# An antibody Fv against a Cyclobacteriaceae acyl carrier protein

The binder covered a surface of a Cyclobacteriaceae acyl carrier protein formed by an N-terminal helix, the loop beyond it and a helix near the C terminus, where hydrophobic side chains lay among lysines. All structures, and all effects on binding, were computed rather than measured.

Target sequence: MNQQFTLLKKAAEVFHSYGISLSGARKNDHFIQKLNMDPIFINGLIFELEYQLQLFLQDEKLQKAATPKELIALFLEIPQDN

Starting Fv: VH: QVQLVQSGAEVKKPGSSVKVSCKASGGTFSDDGISWVRQAPGQGLEWMGWILAILYIANYAQKFQGRVIITADESSNTAYMELNSLKSEDTAVYYCAKGPTEFDKSSGDIVFIYMDIWGQGTMVTVSS VL: DIVLTQTPLSLPVSLGDQASISCRSSQSLVDSDGDSLLHWYLQKPGQSPKLLIYKASNRASGVPDRFSGSGSGTDFTLKISRVEAEDLGVYFCSQSVQSSSITFGAGTKLELK

Computed backbone of the complex, before any changes:
Amino acid sequence: MNQQFTLLKKAAEVFHSYGISLSGARKNDHFIQKLNMDPIFINGLIFELEYQLQLFLQDEKLQKAATPKELIALFLEIPQDN
Amino acid sequence: QVQLVQSGAEVKKPGSSVKVSCKASGGTFSDDGISWVRQAPGQGLEWMGWILAILYIANYAQKFQGRVIITADESSNTAYMELNSLKSEDTAVYYCAKGPTEFDKSSGDIVFIYMDIWGQGTMVTVSS
Amino acid sequence: DIVLTQTPLSLPVSLGDQASISCRSSQSLVDSDGDSLLHWYLQKPGQSPKLLIYKASNRASGVPDRFSGSGSGTDFTLKISRVEAEDLGVYFCSQSVQSSSITFGAGTKLELK
């Protein structure tokens, strides 16, 4: 079992529960401009990702992530450094 | 060993749809993707798309975008390919194939690598 | 789409011959890890395709060592050191470098003279 793949599966489940597609180019859809998400829902998504992955990142980094692809990259790169 | 068992042959009229099933026997899909490939009589192989159900990811060849729907049911270990608006040139044997996927951190993409295990094929004939 | 050109399209052989099949890609098949995502399949008459070689040179499980793959980037070769009757059929190369575009060569029919 690949630990990174396990984390990716958990993240994908969270995105799916928010109705967010990771298929093809959809992972590049901007949360606000394309997906029309209210910031409170974006914050809920981030909190759920932190909770399910048990990874807690700096708010500054998280607030710069504007797409699902960018959030995934932030969360999945942290286990790799350790 | 895992085997992929597909649904039986179909005869369809132009303008209709077909849905072919692909069930894992003797195992599960696990973390593998399921790809769909067709072969017209006497012709080569043509990739249609793939799905990785555990990540909620499906990818389609541009030629089939909008006509094909690939789905999977993890609880029954079954994948499905539905092709809509059938034409005579859609007459072919349709294969499912299972294989590994890889995550590419630099691109953020999941890539389907190769087709390790193939189903027996399902003949779909579209005739007026 | 990435085009794969196989040569020859038909390869008549005698049993025991060495056989060589070429696959040329319209663009590089090297991924970010340095692997060439070029694979070889054999389809025997009336059967489904079967994986022979993955990532240019790796034999799939249960594939005899008389099969070998070589090449990188755009030019690839499949060799069979001693053709046996069970090796007859159509050989396809395939590339998977892009998640939304998997393509196949036209096939090479290995057949008896």

Numbering was sequential along each chain. H: and L: denote the heavy and light chains, and target residues carry no prefix. Each mutant was compared with the parent sequence, the best design up to that point.

## The N-terminal helix and its flanks

The first mutant changed H:tyrosine 56 to histidine and H:phenylalanine 103 to methionine. The tyrosine had lain against Ala12, Glu13 and His16, with a backbone hydrogen bond to Ser23, and the phenylalanine against Gln4, Leu8 and Leu76. Predicted affinity was lower. No reliable pose emerged, perhaps because both replacements gave up a broad aromatic face.

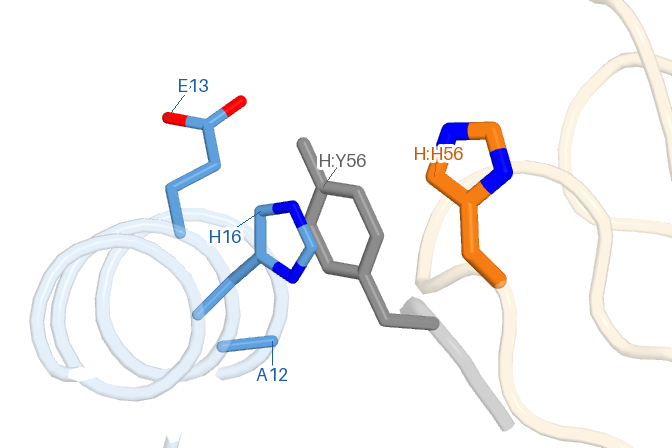
H:Tyrosine 56 to histidine is overlaid on the parent pose near Ala12, Glu13 and His16, with the old side chain gray, the new one orange and target residues blue. Dashes in these pictures mark polar contacts in a single prediction; the discussion ignores those that don't recur across predictions.

Next came H:isoleucine 54 to phenylalanine, H:isoleucine 57 to phenylalanine, H:glycine 108 to arginine and H:isoleucine 110 to tyrosine. The isoleucines had contacted Phe5, Leu22 and Leu8, respectively, while the glycine grazed Lys27 and Lys69. The calculation disfavored this mutant and left its placement uncertain. The rings may have crowded the interface, and the lysines may have repelled the arginine.

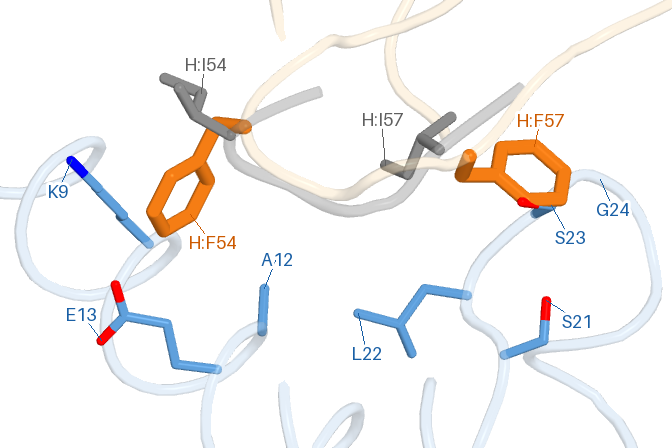
H:Isoleucine 54 to phenylalanine and H:isoleucine 57 to phenylalanine are overlaid on the parent pose near Lys9, Ala12, Leu22 and Ser23.

H:Aspartate 31 to glutamate, at a CDR-H1 contact with Phe5, was paired with H:glycine 108 to leucine in CDR-H3, beside Lys27 and Lys69. The modelled interface improved, and both replacements were carried forward. H:Glu31 only brushed Met1 and Phe5, but H:Leu108 settled against Lys69, Ala73 and Ile78, and H:Phe103 also reached Ile78. The added nonpolar contact plausibly outweighed the loss of backbone hydrogen bonds to Ser23 and Lys69, although the leucine was not tested alone.

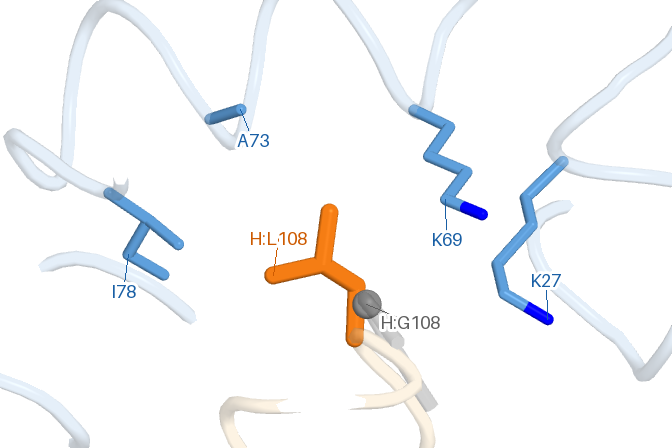
H:Glycine 108 to leucine is shown with Lys27, Lys69, Ala73 and Ile78.

Another mutant combined H:isoleucine 54 to valine, H:leucine 55 to phenylalanine, H:phenylalanine 103 to tyrosine and H:serine 107 to lysine. H:Ile54 had touched Phe5; H:Leu55 had nestled among Phe5, Leu8, Lys9 and Ala12; H:Phe103 had covered Gln4, Leu8, Leu76 and Ile78; and H:Ser107 had skimmed Lys27 and Lys69. It ranked far lower, without a dependable pose. A ring may have fitted the leucine's niche poorly, and the new lysine risked charge repulsion.

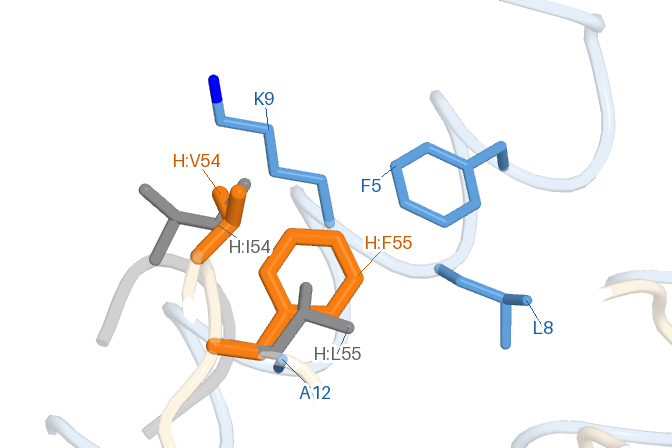
H:Leucine 55 to phenylalanine and H:isoleucine 54 to valine are shown with Phe5, Leu8, Lys9 and Ala12.

H:Glutamate 31 to histidine and H:glutamate 102 to arginine, at sites with faint and no steady contact, respectively, accompanied H:tyrosine 56 to glycine and H:leucine 108 to glycine. The tyrosine had covered Ala12, Glu13 and His16, and the leucine Lys69, Ala73 and Ile78. Predicted affinity was much lower, and the complex was poorly defined. Removing large side chains from both sides of the interface was a likely cause.

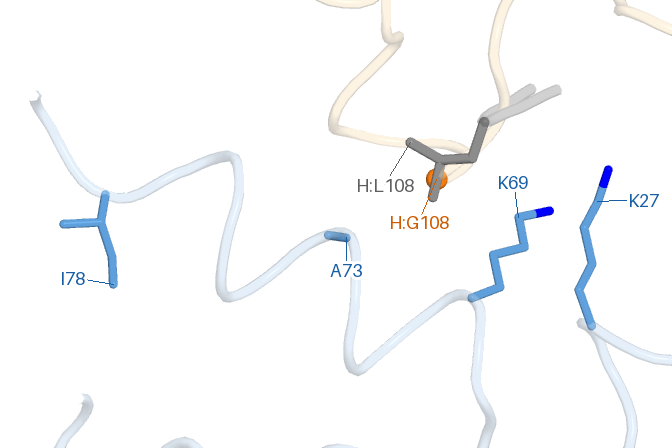
H:Leucine 108 to glycine is shown with Lys27, Lys69, Ala73 and Ile78.

## The Ser23 loop and the lysine patch

H:Isoleucine 57 to leucine and H:aspartate 109 to glutamate altered a contact with Ser23 and a salt bridge with Lys27, respectively. The pair was computed to be unfavorable. H:Leu57 made only glancing contact with Leu22 and Ser23, and H:Glu109 paired with Lys69 instead of Lys27. A new backbone hydrogen bond between H:Ala58 and Gly24 apparently did not compensate, suggesting that shape and reach mattered even when chemistry was conserved.

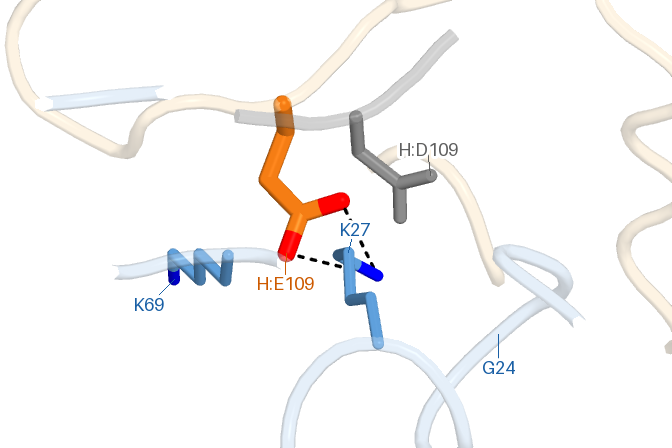
H:Aspartate 109 to glutamate is shown with Gly24, Lys27 and Lys69.

The following mutant carried H:alanine 58 to histidine and H:serine 107 to proline. The alanine had formed a backbone hydrogen bond to Ser23, while the serine lay loosely beside Lys27 and Lys69. It ranked higher and became the parent sequence. In a shifted pose, H:His58 kept the backbone bond and added packing and further hydrogen bonding to Ser23, and H:Pro107 rested on Leu8 and Leu76. H:Ile54 gained Lys9, H:Leu108 exchanged Ile78 for Lys27, and H:Phe103 left Leu76 and Ile78 for Phe5. Either replacement could have helped, since histidine suited a polar loop and proline offered the leucines a rigid nonpolar ring.

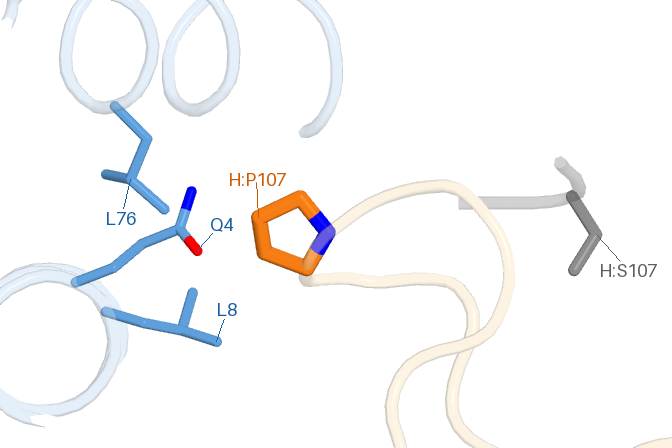
H:Serine 107 to proline is shown near Gln4, Leu8 and Leu76, with the old binder overlaid on the new pose.

## The helix face and surrounding contacts

H:Tyrosine 56 to phenylalanine, over Ala12, Glu13 and His16, was made with H:asparagine 59 to serine, H:threonine 101 to isoleucine and H:phenylalanine 103 to histidine. The asparagine had grazed Gly24, the threonine had no steady contact, and H:Phe103 had touched Phe5 and Leu8. The calculation favored the combination, which was retained. H:Phe56 kept the tyrosine's packing partners, so the hydroxyl appeared dispensable. H:His103 touched only Phe5, and neither H:Ser59 nor H:Ile101 engaged the target steadily. These contacts did not explain the gain.

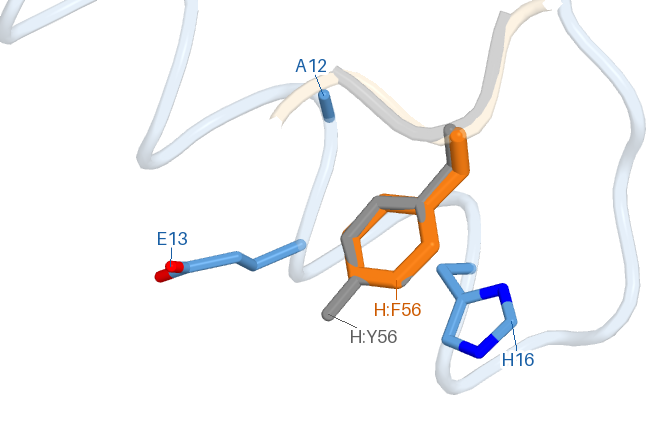
H:Tyrosine 56 to phenylalanine is shown with Ala12, Glu13 and His16.

H:Isoleucine 54 to valine was then tried with H:isoleucine 57 to proline, at positions resting on Phe5 and Lys9 and on Leu22, respectively. The modelled interface deteriorated sharply, leaving no trustworthy pose. Proline, which restricts the backbone and lacks an amide hydrogen, may have distorted CDR-H2 beside its bond to Ser23.

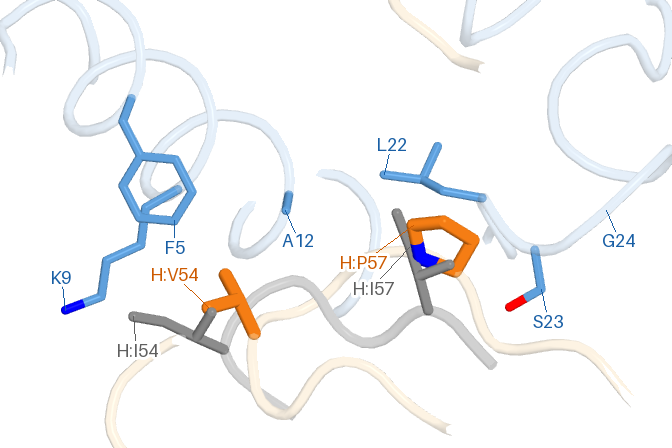
H:Isoleucine 54 to valine and H:isoleucine 57 to proline are overlaid on the parent pose near Phe5, Lys9, Leu22 and Ser23.

A further mutant comprised H:phenylalanine 56 to leucine, H:serine 106 to alanine, H:leucine 108 to lysine and H:aspartate 109 to tyrosine. H:Phe56 had covered Ala12, Glu13 and His16, and H:Ser106 had brushed Lys69. H:Leu108 had contacted Leu22, Lys27, Lys69 and Ile72, while H:Asp109 bridged both lysines. Predicted affinity was far lower, with no settled binding mode. Removing an acid and adding a base beside the lysines probably hurt, as might losing the ring at H:56.

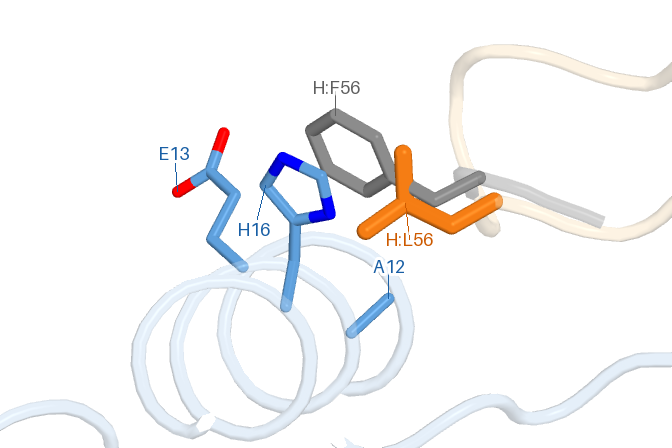
H:Phenylalanine 56 to leucine is overlaid on the parent pose near Ala12, Glu13 and His16.

H:Isoleucine 57 to valine and H:aspartate 109 to threonine replaced the residues that lay on Leu22 and bridged Lys27 and Lys69. They were computed to be strongly unfavorable, and the docking was uncertain. Neutral threonine could not form salt bridges, and valine may have fallen short of Leu22.

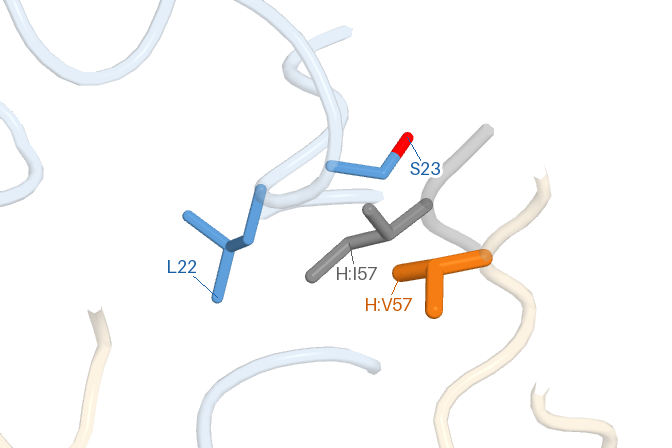
H:Isoleucine 57 to valine is shown with Leu22 and Ser23.

## The tip of CDR-H2 and its neighbors

H:Leucine 55 to tyrosine, among Phe5, Leu8, Lys9 and Ala12, was combined with H:phenylalanine 56 to alanine, over Ala12, Glu13 and His16. This mutant ranked much lower and could not be placed reliably. Moving the ring one position earlier may have overfilled one site while baring the other.

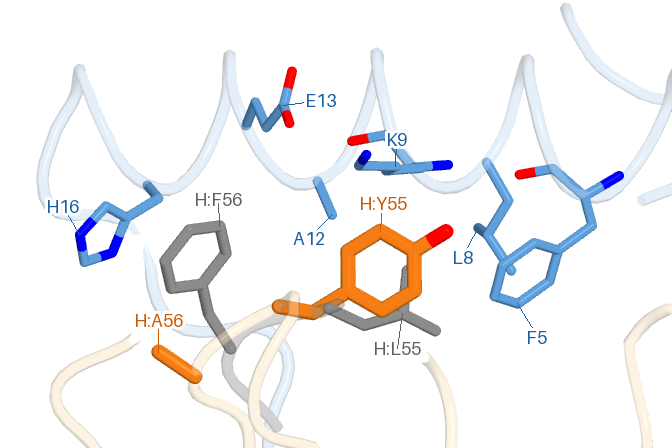
H:Leucine 55 to tyrosine and H:phenylalanine 56 to alanine are overlaid on the parent pose near Phe5, Leu8, Ala12 and His16.

H:Leucine 52 to tyrosine, at a position without steady contact, was joined by H:isoleucine 54 to valine, against Phe5 and Lys9. Predicted affinity was higher, and this became the parent sequence. H:Val54 preserved the isoleucine's contacts and H:Tyr52 lightly touched Phe5, while H:Ile57 gained Ser23 and H:His103 lost Phe5. These small changes offered no clear explanation. Valine was evidently tolerated here, which suggested that its companion replacements had caused the earlier losses.

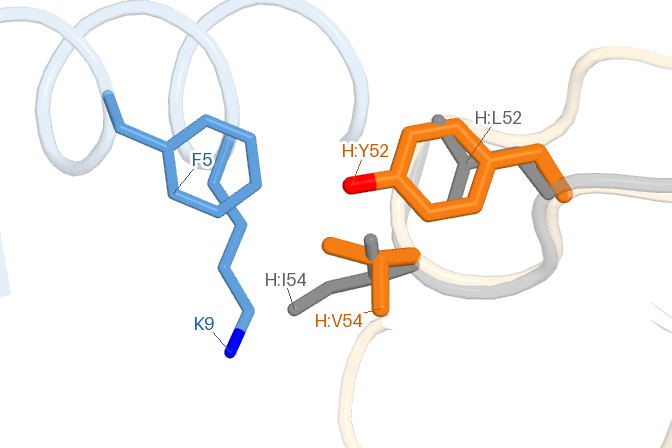
H:Isoleucine 54 to valine and H:leucine 52 to tyrosine are shown with Phe5 and Lys9.

H:Leucine 55 to tyrosine was next paired with H:isoleucine 57 to arginine. The leucine had contacted Leu8, Lys9 and Ala12, and the isoleucine Leu22 and Ser23. The calculation strongly disfavored the pair and gave no credible pose. Larger, more polar side chains probably matched these aliphatic contacts poorly.

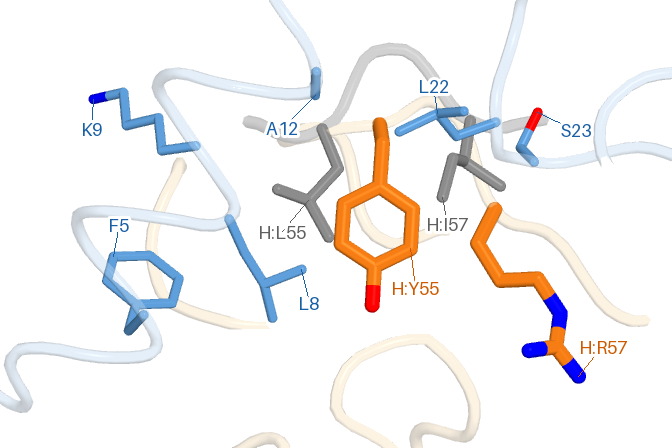
H:Leucine 55 to tyrosine and H:isoleucine 57 to arginine are shown with Leu8, Lys9, Ala12, Leu22 and Ser23.

Another mutant introduced H:tyrosine 52 to lysine, H:leucine 55 to valine, H:phenylalanine 56 to isoleucine and H:isoleucine 57 to proline. The tyrosine had grazed Phe5, and the others had spanned the helix from Leu8 to His16 and the loop at Leu22 and Ser23. The modelled interface deteriorated greatly, and the pose was unresolved. Hydrophobicity alone seemed insufficient at H:55 to H:57, although the lysine could also have contributed.

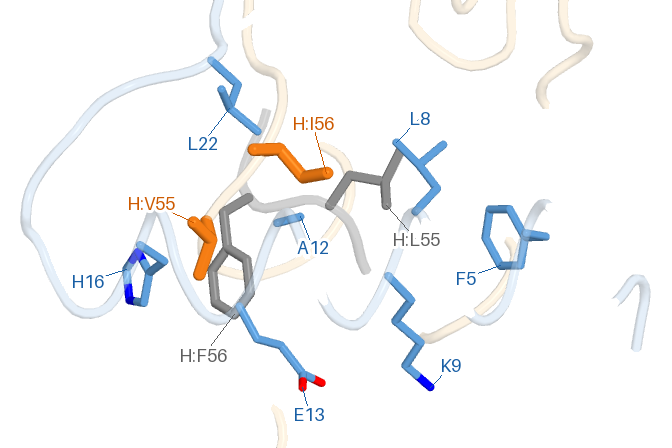
H:Phenylalanine 56 to isoleucine and H:leucine 55 to valine are overlaid on the parent pose near Leu8, Lys9, Ala12 and His16.

H:Valine 54 to proline, H:leucine 55 to arginine and H:phenylalanine 56 to arginine were tested with H:leucine 108 to phenylalanine. The CDR-H2 residues had lined the helix from Phe5 to His16, and H:Leu108 had contacted Lys27, Lys69 and Ile72. The mutant ranked far lower and lacked a well-defined pose. Placing positive charges on largely nonpolar contacts near Lys9 was probably costly, and the effects of the proline and phenylalanine could not be separated from it.

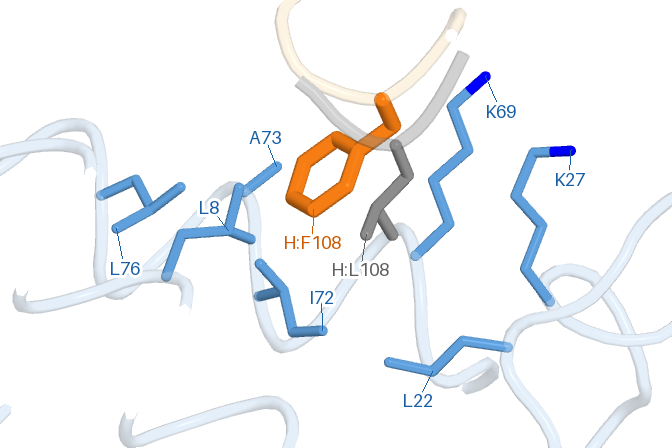
H:Leucine 108 to phenylalanine is overlaid on the parent pose near Lys27, Lys69 and Ile72.

## The complete interface

The best design was the mutant that introduced H:Tyr52 and H:Val54. It also inherited H:Glu31, H:Phe56, H:His58, H:Ser59, H:Ile101, H:His103, H:Pro107 and H:Leu108, with the light chain unchanged. It ranked far higher than the starting Fv, and its interface was predicted with confidence.

Final Fv: VH: QVQLVQSGAEVKKPGSSVKVSCKASGGTFSEDGISWVRQAPGQGLEWMGWIYAVLFIHSYAQKFQGRVIITADESSNTAYMELNSLKSEDTAVYYCAKGPIEHDKSPLDIVFIYMDIWGQGTMVTVSS VL: DIVLTQTPLSLPVSLGDQASISCRSSQSLVDSDGDSLLHWYLQKPGQSPKLLIYKASNRASGVPDRFSGSGSGTDFTLKISRVEAEDLGVYFCSQSVQSSSITFGAGTKLELK

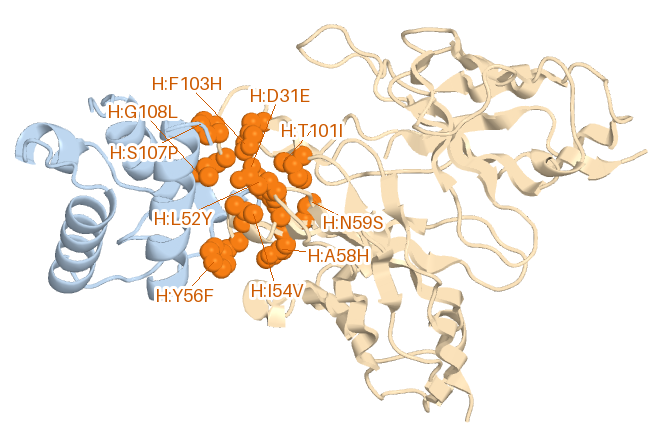
The final complex is shown with the target pale blue, the binder pale orange and side chains differing from the start as orange spheres.

No replacement was tested alone, so preferences at single positions remained inferences. Along the N-terminal helix, the predictions favored valine or isoleucine at H:54 against Phe5 and Lys9, leucine at H:55 against Leu8, Lys9 and Ala12, and phenylalanine or tyrosine at H:56 over Ala12, Glu13 and His16, with H:Glu31 at the rim on Phe5. At the loop, they favored isoleucine at H:57 on Leu22 and a hydrogen-bonding histidine at H:58 on Ser23. In CDR-H3, they favored proline at H:107 on Leu8 and Leu76, leucine at H:108 against Ile72 and the lysine side chains, and aspartate at H:109 bridging Lys27 and Lys69.

The predictions disfavored mutants with an aromatic ring at H:55, loss of the six-membered ring at H:56, any tested replacement of H:Ile57 or H:Asp109, or added positive charge facing the target's lysines.